# Substitutions in a minibinder against lumazine-binding protein

This site on lumazine-binding protein poses a problem of mixed chemistry. Exposed leucines and aromatic rings lie among serines, glutamates and lysines, so a binder must cover nonpolar surface while leaving polar groups either solvated or paired.

Target sequence: MALKKLSLGALWLFSNLGMAQTAQDTLAIKQVALDYIEAQHKVNPQQMERALHPRMVKRTFWKDKATGKDYLRETSTESMVLLAESYNKKGDAFPPHPKKDVILLDVSSRTASVKLIANEWIDYMHIVKLNGTWKLVNVLWQFNDVRQH

Starting minibinder, 92 residues: MSAEERAYYATADPASYEGDLEQQREIVRLAKIKDRDERLAALRRYRKEKIGIDTDDIPPERFLNIVEVFAKHWAKKDKKRRAATGEPPADE

Modelled complex:
Amino acid sequence: MALKKLSLGALWLFSNLGMAQTAQDTLAIKQVALDYIEAQHKVNPQQMERALHPRMVKRTFWKDKATGKDYLRETSTESMVLLAESYNKKGDAFPPHPKKDVILLDVSSRTASVKLIANEWIDYMHIVKLNGTWKLVNVLWQFNDVRQH
Amino acid sequence: MSAEERAYYATADPASYEGDLEQQREIVRLAKIKDRDERLAALRRYRKEKIGIDTDDIPPERFLNIVEVFAKHWAKKDKKRRAATGEPPADE
Repeated sequence: MALKKLSLGALWLFSNLGMAQTAQDTLAIKQVALDYIEAQHKVNPQQMERALHPRMVKRTFWKDKATGKDYLRETSTESMVLLAESYNKKGDAFPPHPKKDVILLDVSSRTASVKLIANEWIDYMHIVKLNGTWKLVNVLWQFNDVRQH
Repeated sequence: MSAEERAYYATADPASYEGDLEQQREIVRLAKIKDRDERLAALRRYRKEKIGIDTDDIPPERFLNIVEVFAKHWAKKDKKRRAATGEPPADE
């Protein structure tokens, strides 16, 4: 009898704790994507370094001009941190109010799939919770060439 | 080149290829050329001919800013590596 009465209270507590944890994770995942793009807007390599796992790789398709053939082009965490310091160093690489739309495509307990829509780029992101911290581990990007974005 | 194509190449990062130690050292050396136009031409030529990355469509100041940051980073790493291995310091 005591177990059944406690089950309603335990369910309420469990549901509220689960919702609080899910909301905290959702905010943290969104912040990872925002740190990634805002670091470039603000010329903030430390913000980029906080968002990225050391083994993160950013990939896109690229065209070899000589052969016309496609290949994959990779950018490492180290390079992205340096790009955050350099890309907008003059302050003119982005419009005054750059687009930074974060769409959570799917969120699990320790993994997430996220789409970032920037003015020039569409970034598909995988974000992973490691040692209590969410980090960006994969980016697959292209130029934003779809009019509905 | 169209505006769309120019934007495509201008945001494609020439620094995404980090290169081997020999290539990093040469970019560090070329980044020290004092004359800006000579430095730009030498860096663009090296990237195209030795690394296979055409950078002509990247705005000159953005390209030079990127190279400056990367070259400083590579020079710092190479200084630590030489100190650890006993190799003499780099010449200019």

All structures here, and all judgments of whether binding strengthens, weakens or holds steady, come from computation rather than measurement. Each round modifies the current lead, initially the starting design. Substitutions always refer to the binder.

## 1. Y8L, I53M and V69F

Together, Y8L, I53M and V69F are predicted to impair binding severely. In the lead, binder V69 in helix 4 rests against target L82, E85 and S86, while binder I53 grazes target R73 and binder Y8 has no stable partner. The variant cannot be placed reliably. Phenylalanine may be too bulky at position 69, but its effect is not isolated.

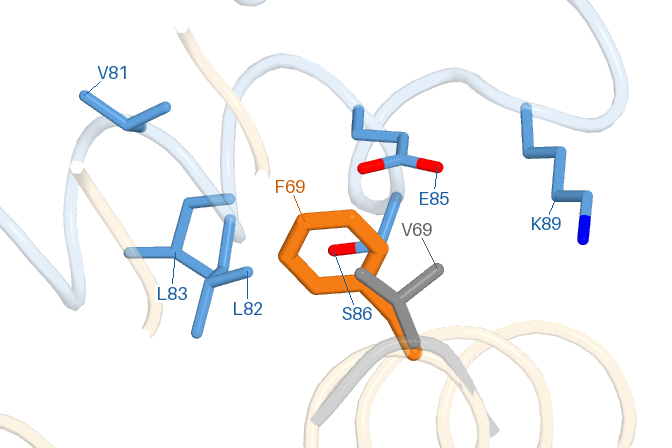
V69F overlaid on the earlier pose near target V81, L82, L83, E85, S86 and K89, with the old side chain gray, the new one orange and target residues blue. Throughout, dashed lines are the polar contacts of just the one model drawn; a bond that most other predictions lack is treated as absent in the text.

## 2. V69L and F70L

The V69L and F70L variant scores far below the current lead. Binder F70 normally covers target S79, L82 and L83, extending the patch beside binder V69. Two leucines preserve hydrophobicity yet yield no dependable pose, suggesting that shape also matters here.

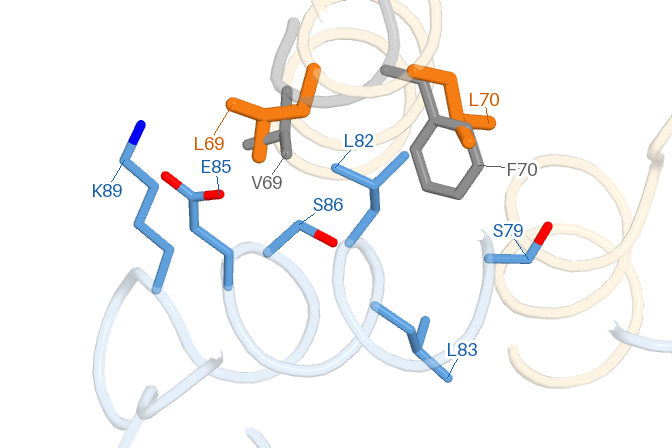
V69L and F70L beside target S79, L82, L83, E85, S86 and K89.

## 3. R62M and K77D

Combining R62M with K77D is expected to hurt greatly. In helix 4, binder R62 lies against target Y87 and A93, and binder K77 forms a salt bridge with target E78. Aspartate could turn that attraction into repulsion, although no credible complex emerges to show it. The starting design remains the lead.

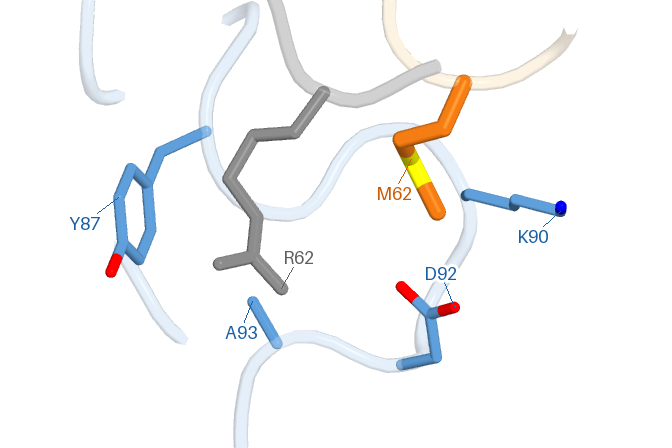
R62M overlaid on the earlier pose near target Y87, K90, D92 and A93.

## 4. Y8R and Y9R

With Y8R and Y9R, the design is predicted to bind better and becomes the current lead. Neither helix 1 position holds a steady contact before or after. The pose shifts, however: binder E18 gains a hydrogen bond to the target S76 backbone and escapes the like charge of target E78, while binder E61 meets target K90. The benefit therefore appears indirect.

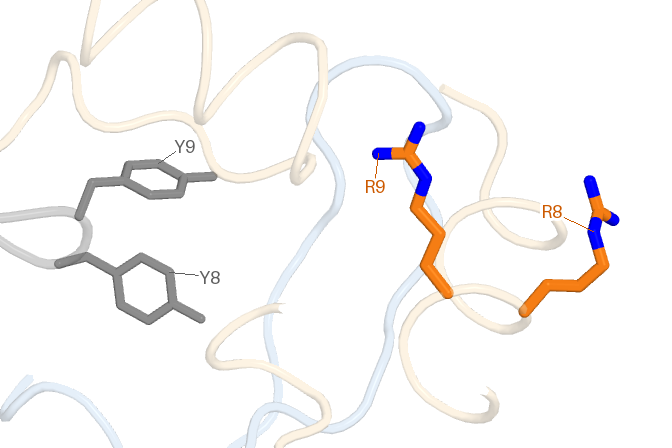
Y8R and Y9R, with the old binder overlaid on the new pose and no target residue close enough to draw.

## 5. D13P and D54G

D13P and D54G are predicted to improve binding, and both are kept. Position 13 in helix 1 has no stable partner in either form. The loop substitution D54G removes a salt bridge to target K65, while binder Y17 newly meets target T75. These contacts do not clearly explain the gain; altered backbone preferences may contribute.

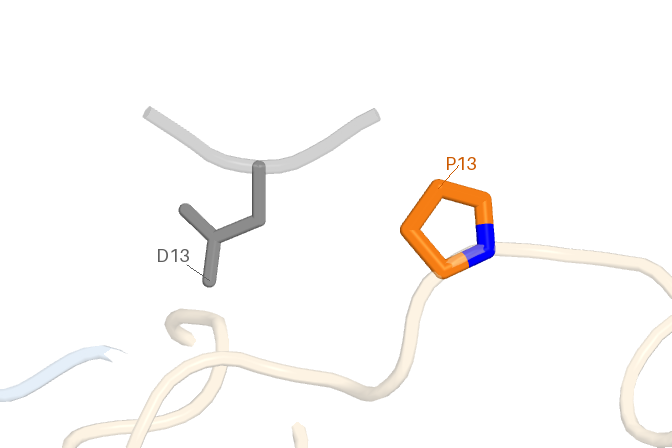
D13P, with the old binder overlaid on the new pose and no target residue within drawing range.

## 6. D57S and E68Y

The pairing of D57S and E68Y scores far below the current lead. Binder D57, in a loop, only brushes target W62 and F143, whereas binder E68 in helix 4 forms a salt bridge with target K89. Losing that charge pair is a plausible cause, but the variant's placement is too uncertain to tell.

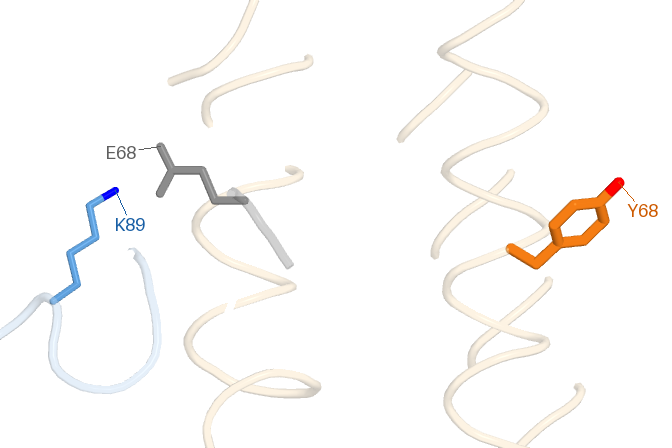
E68Y overlaid on the earlier pose beside target K89.

## 7. A10P and F70Q

A10P with F70Q is predicted to bind much worse, and no reliable pose is found. Glutamine would put a polar amide where the ring covers target L82 and L83. Proline, replacing an alanine that skims target T67, could also distort binder helix 1.

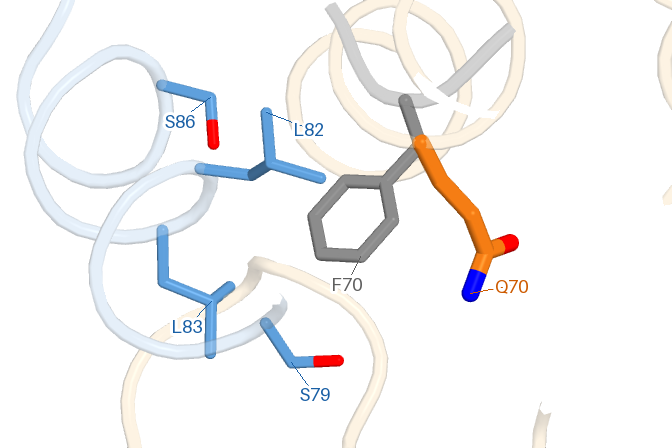
F70Q overlaid on the earlier pose near target S79, L82, L83 and S86.

## 8. N65D

The single substitution N65D is expected to help and is carried forward. Like asparagine, aspartate at this helix 4 position lies against target K89, but it also reaches target K90 and forms a salt bridge with it. Adding negative charge with little change in shape probably suits these neighbouring lysines.

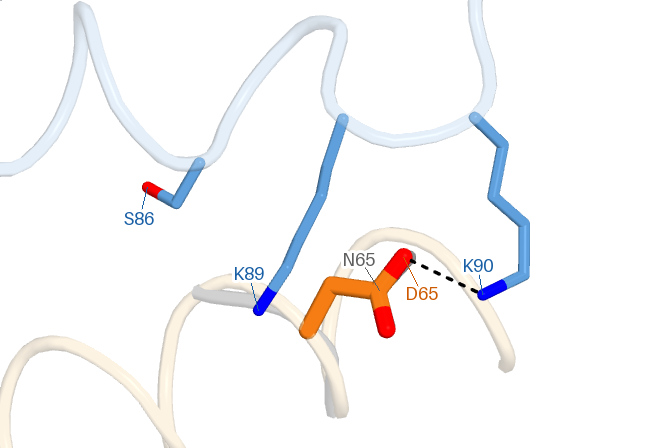
N65D beside target S86, K89 and K90.

## 9. G52N

G52N scores about level with the current lead and is not adopted. The loop glycine's backbone hydrogen bond to target Y71 gives way to glancing contacts with target D64, K65 and Y71. Binder P14 gains packing against target Y71, but binder E18 again approaches the negative target E78. Gains and losses may cancel.

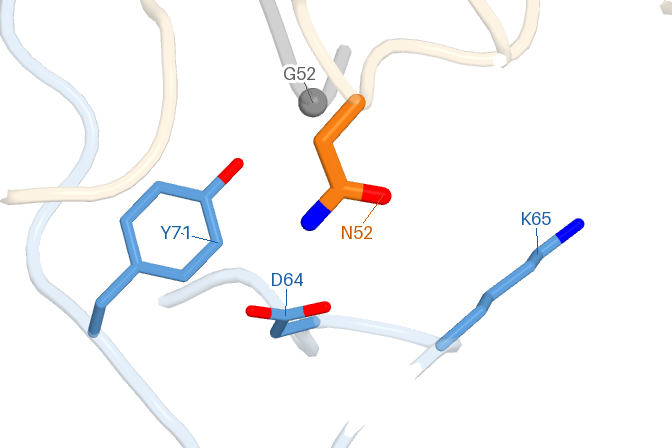
G52N beside target D64, K65 and Y71.

## 10. P14F, S16T and D20T

P14F, S16T and D20T together score above the current lead, and all are retained. Binder S16 in helix 1 by now only grazes target E74; threonine hydrogen-bonds to target R73, rests on target T75 and makes a backbone hydrogen bond with it. Binder positions 14 and 20 lack steady contacts in either form.

The pose also shifts, bringing binder R8 onto target A93 and separating binder Y17 from target E74 and T75. Threonine's new contacts may contribute, but the credit belongs to the set.

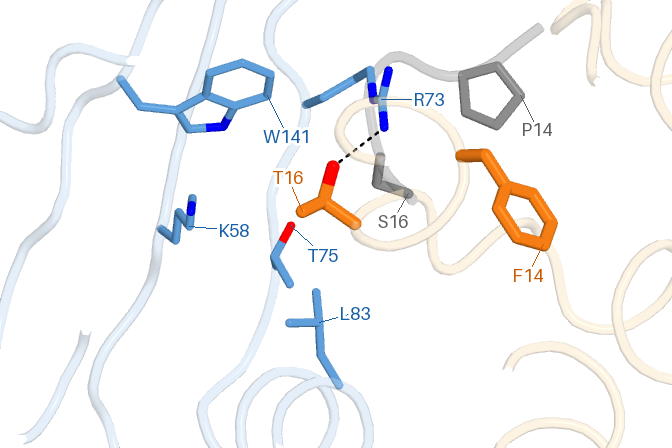
S16T and P14F, with the old binder overlaid on the new pose, near target K58, R73, T75, L83 and W141.

## 11. E4D, A12V and R62K

E4D, A12V and R62K are expected to hurt substantially. In helix 1, valine extends alanine's contact with target W121 to Y87, W141 and F143, but binder R8 and R9 lose packing, and E4D removes a faint contact with target D92. Lysine at binder position 62 loses the salt bridge and backbone hydrogen bond that arginine now makes to target D92. Keeping the charge evidently does not preserve arginine's interactions, and valine may crowd helix 1.

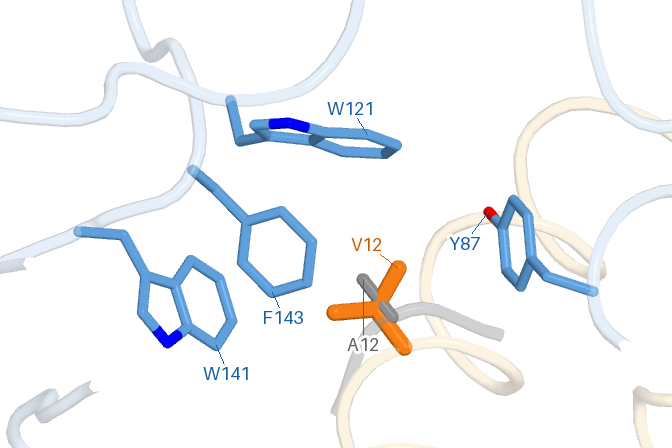
A12V among target Y87, W121, W141 and F143.

## 12. R47Y and G52D

The design carrying R47Y and G52D is predicted to bind better and takes the lead. Position 47 in helix 3 has no steady contact either way. Where the loop glycine now only brushes target K65, aspartate packs against it and forms a salt bridge, which may outweigh repulsion from nearby target D64. Binder A12 also gains a backbone hydrogen bond to target Y87. Neither substitution is tested alone.

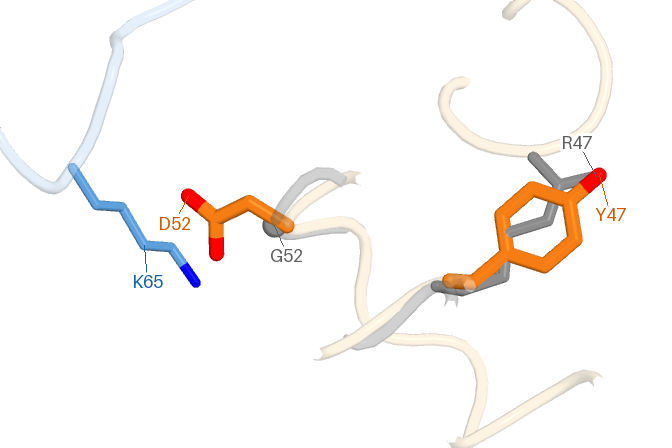
G52D and R47Y, shown with target K65.

## 13. T16S, D52G and K77L

T16S, D52G and K77L are predicted to impair binding and are discarded. Serine preserves threonine's contacts with target T75, whereas D52G and K77L remove salt bridges to target K65 and E78, respectively. The lost charge pairs are the likelier explanation.

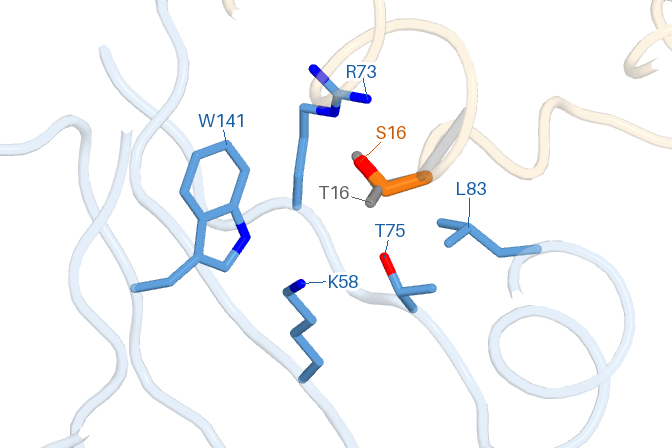
T16S near target K58, R73, T75, L83 and W141.

## 14. R8Y, R9G and V69T

With R8Y, R9G and V69T, the design scores below the current lead. Binder R8 now lies along target A93 and P95 and forms a salt bridge with target E120; tyrosine keeps only packing against that glutamate. R9G gives up most of arginine's contact with target E120 and F143. Threonine, similar to valine in size but more polar, loses target L82. Any of these losses could matter.

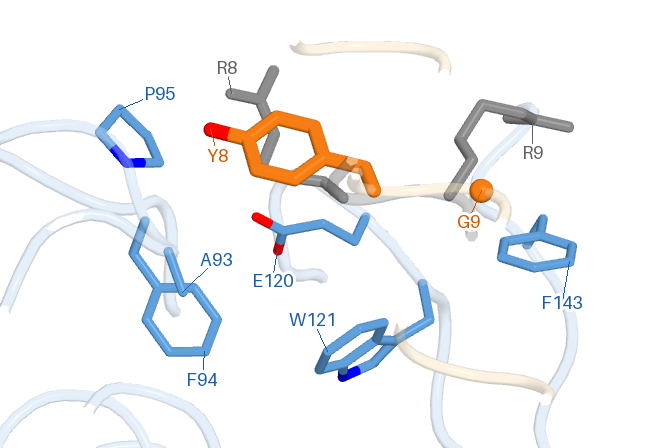
R8Y and R9G near target A93, F94, P95, E120, W121 and F143.

## 15. D65L, I66R and F70K

D65L, I66R and F70K give a design predicted to bind far worse, with no trustworthy pose. D65L removes the charge partner of target K90. The other substitutions put positive charges where binder I66 meets target S86 and Y87 and binder F70 covers the target leucines. Burying those charges would probably be costly.

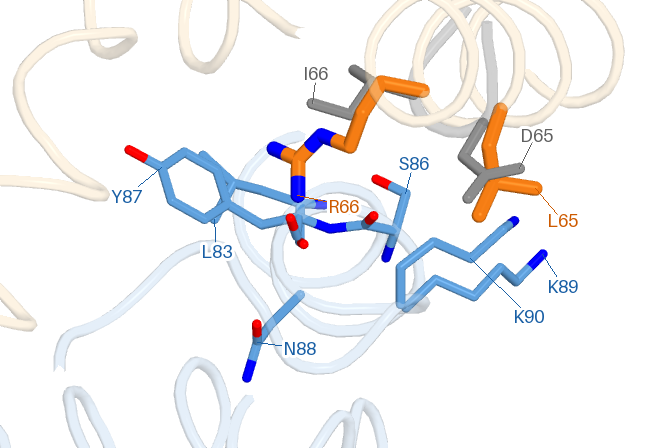
D65L and I66R overlaid on the earlier pose near target L83, S86, Y87, N88, K89 and K90.

## The final design and the site's preferences

The best design comes from round 12. It has a confidently modelled interface and is predicted to bind far better than the start. It carries Y8R, Y9R, D13P, P14F, S16T, D20T, R47Y, G52D, D54G and N65D.

Final sequence: MSAEERARRATAPFATYEGTLEQQREIVRLAKIKDRDERLAALRRYYKEKIDIGTDDIPPERFLDIVEVFAKHWAKKDKKRRAATGEPPADE

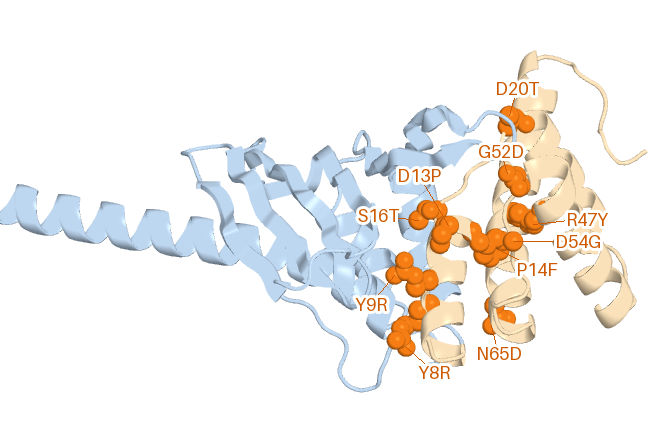
The final complex, with the target pale blue, the binder pale orange and side chains that differ from the start as orange spheres.

The predictions favor a nonpolar face on binder helix 4, with I66, V69 and F70 fitted against the target helix around L82, L83, S86 and Y87. Complementary charges flank it: binder R62, D65 and K77 pair with target D92, K90 and E78, respectively. Of these, only D65 is supported by an isolated substitution.

In helix 1, the favored arrangement has binder R8 and R9 near target E120, a small binder A12 against target W121, binder P13 against target W62 and F143, and a small residue such as binder T16 beside target T75. In the loops, acidic binder E18 hydrogen-bonds to target S76 and S79, and binder D52 pairs with target K65.

The predictions disfavor reshaping the nonpolar face, making it polar or charged, and removing the salt bridges around it. These cautions rest on combined substitutions, so they apply more firmly to the region than to any single position.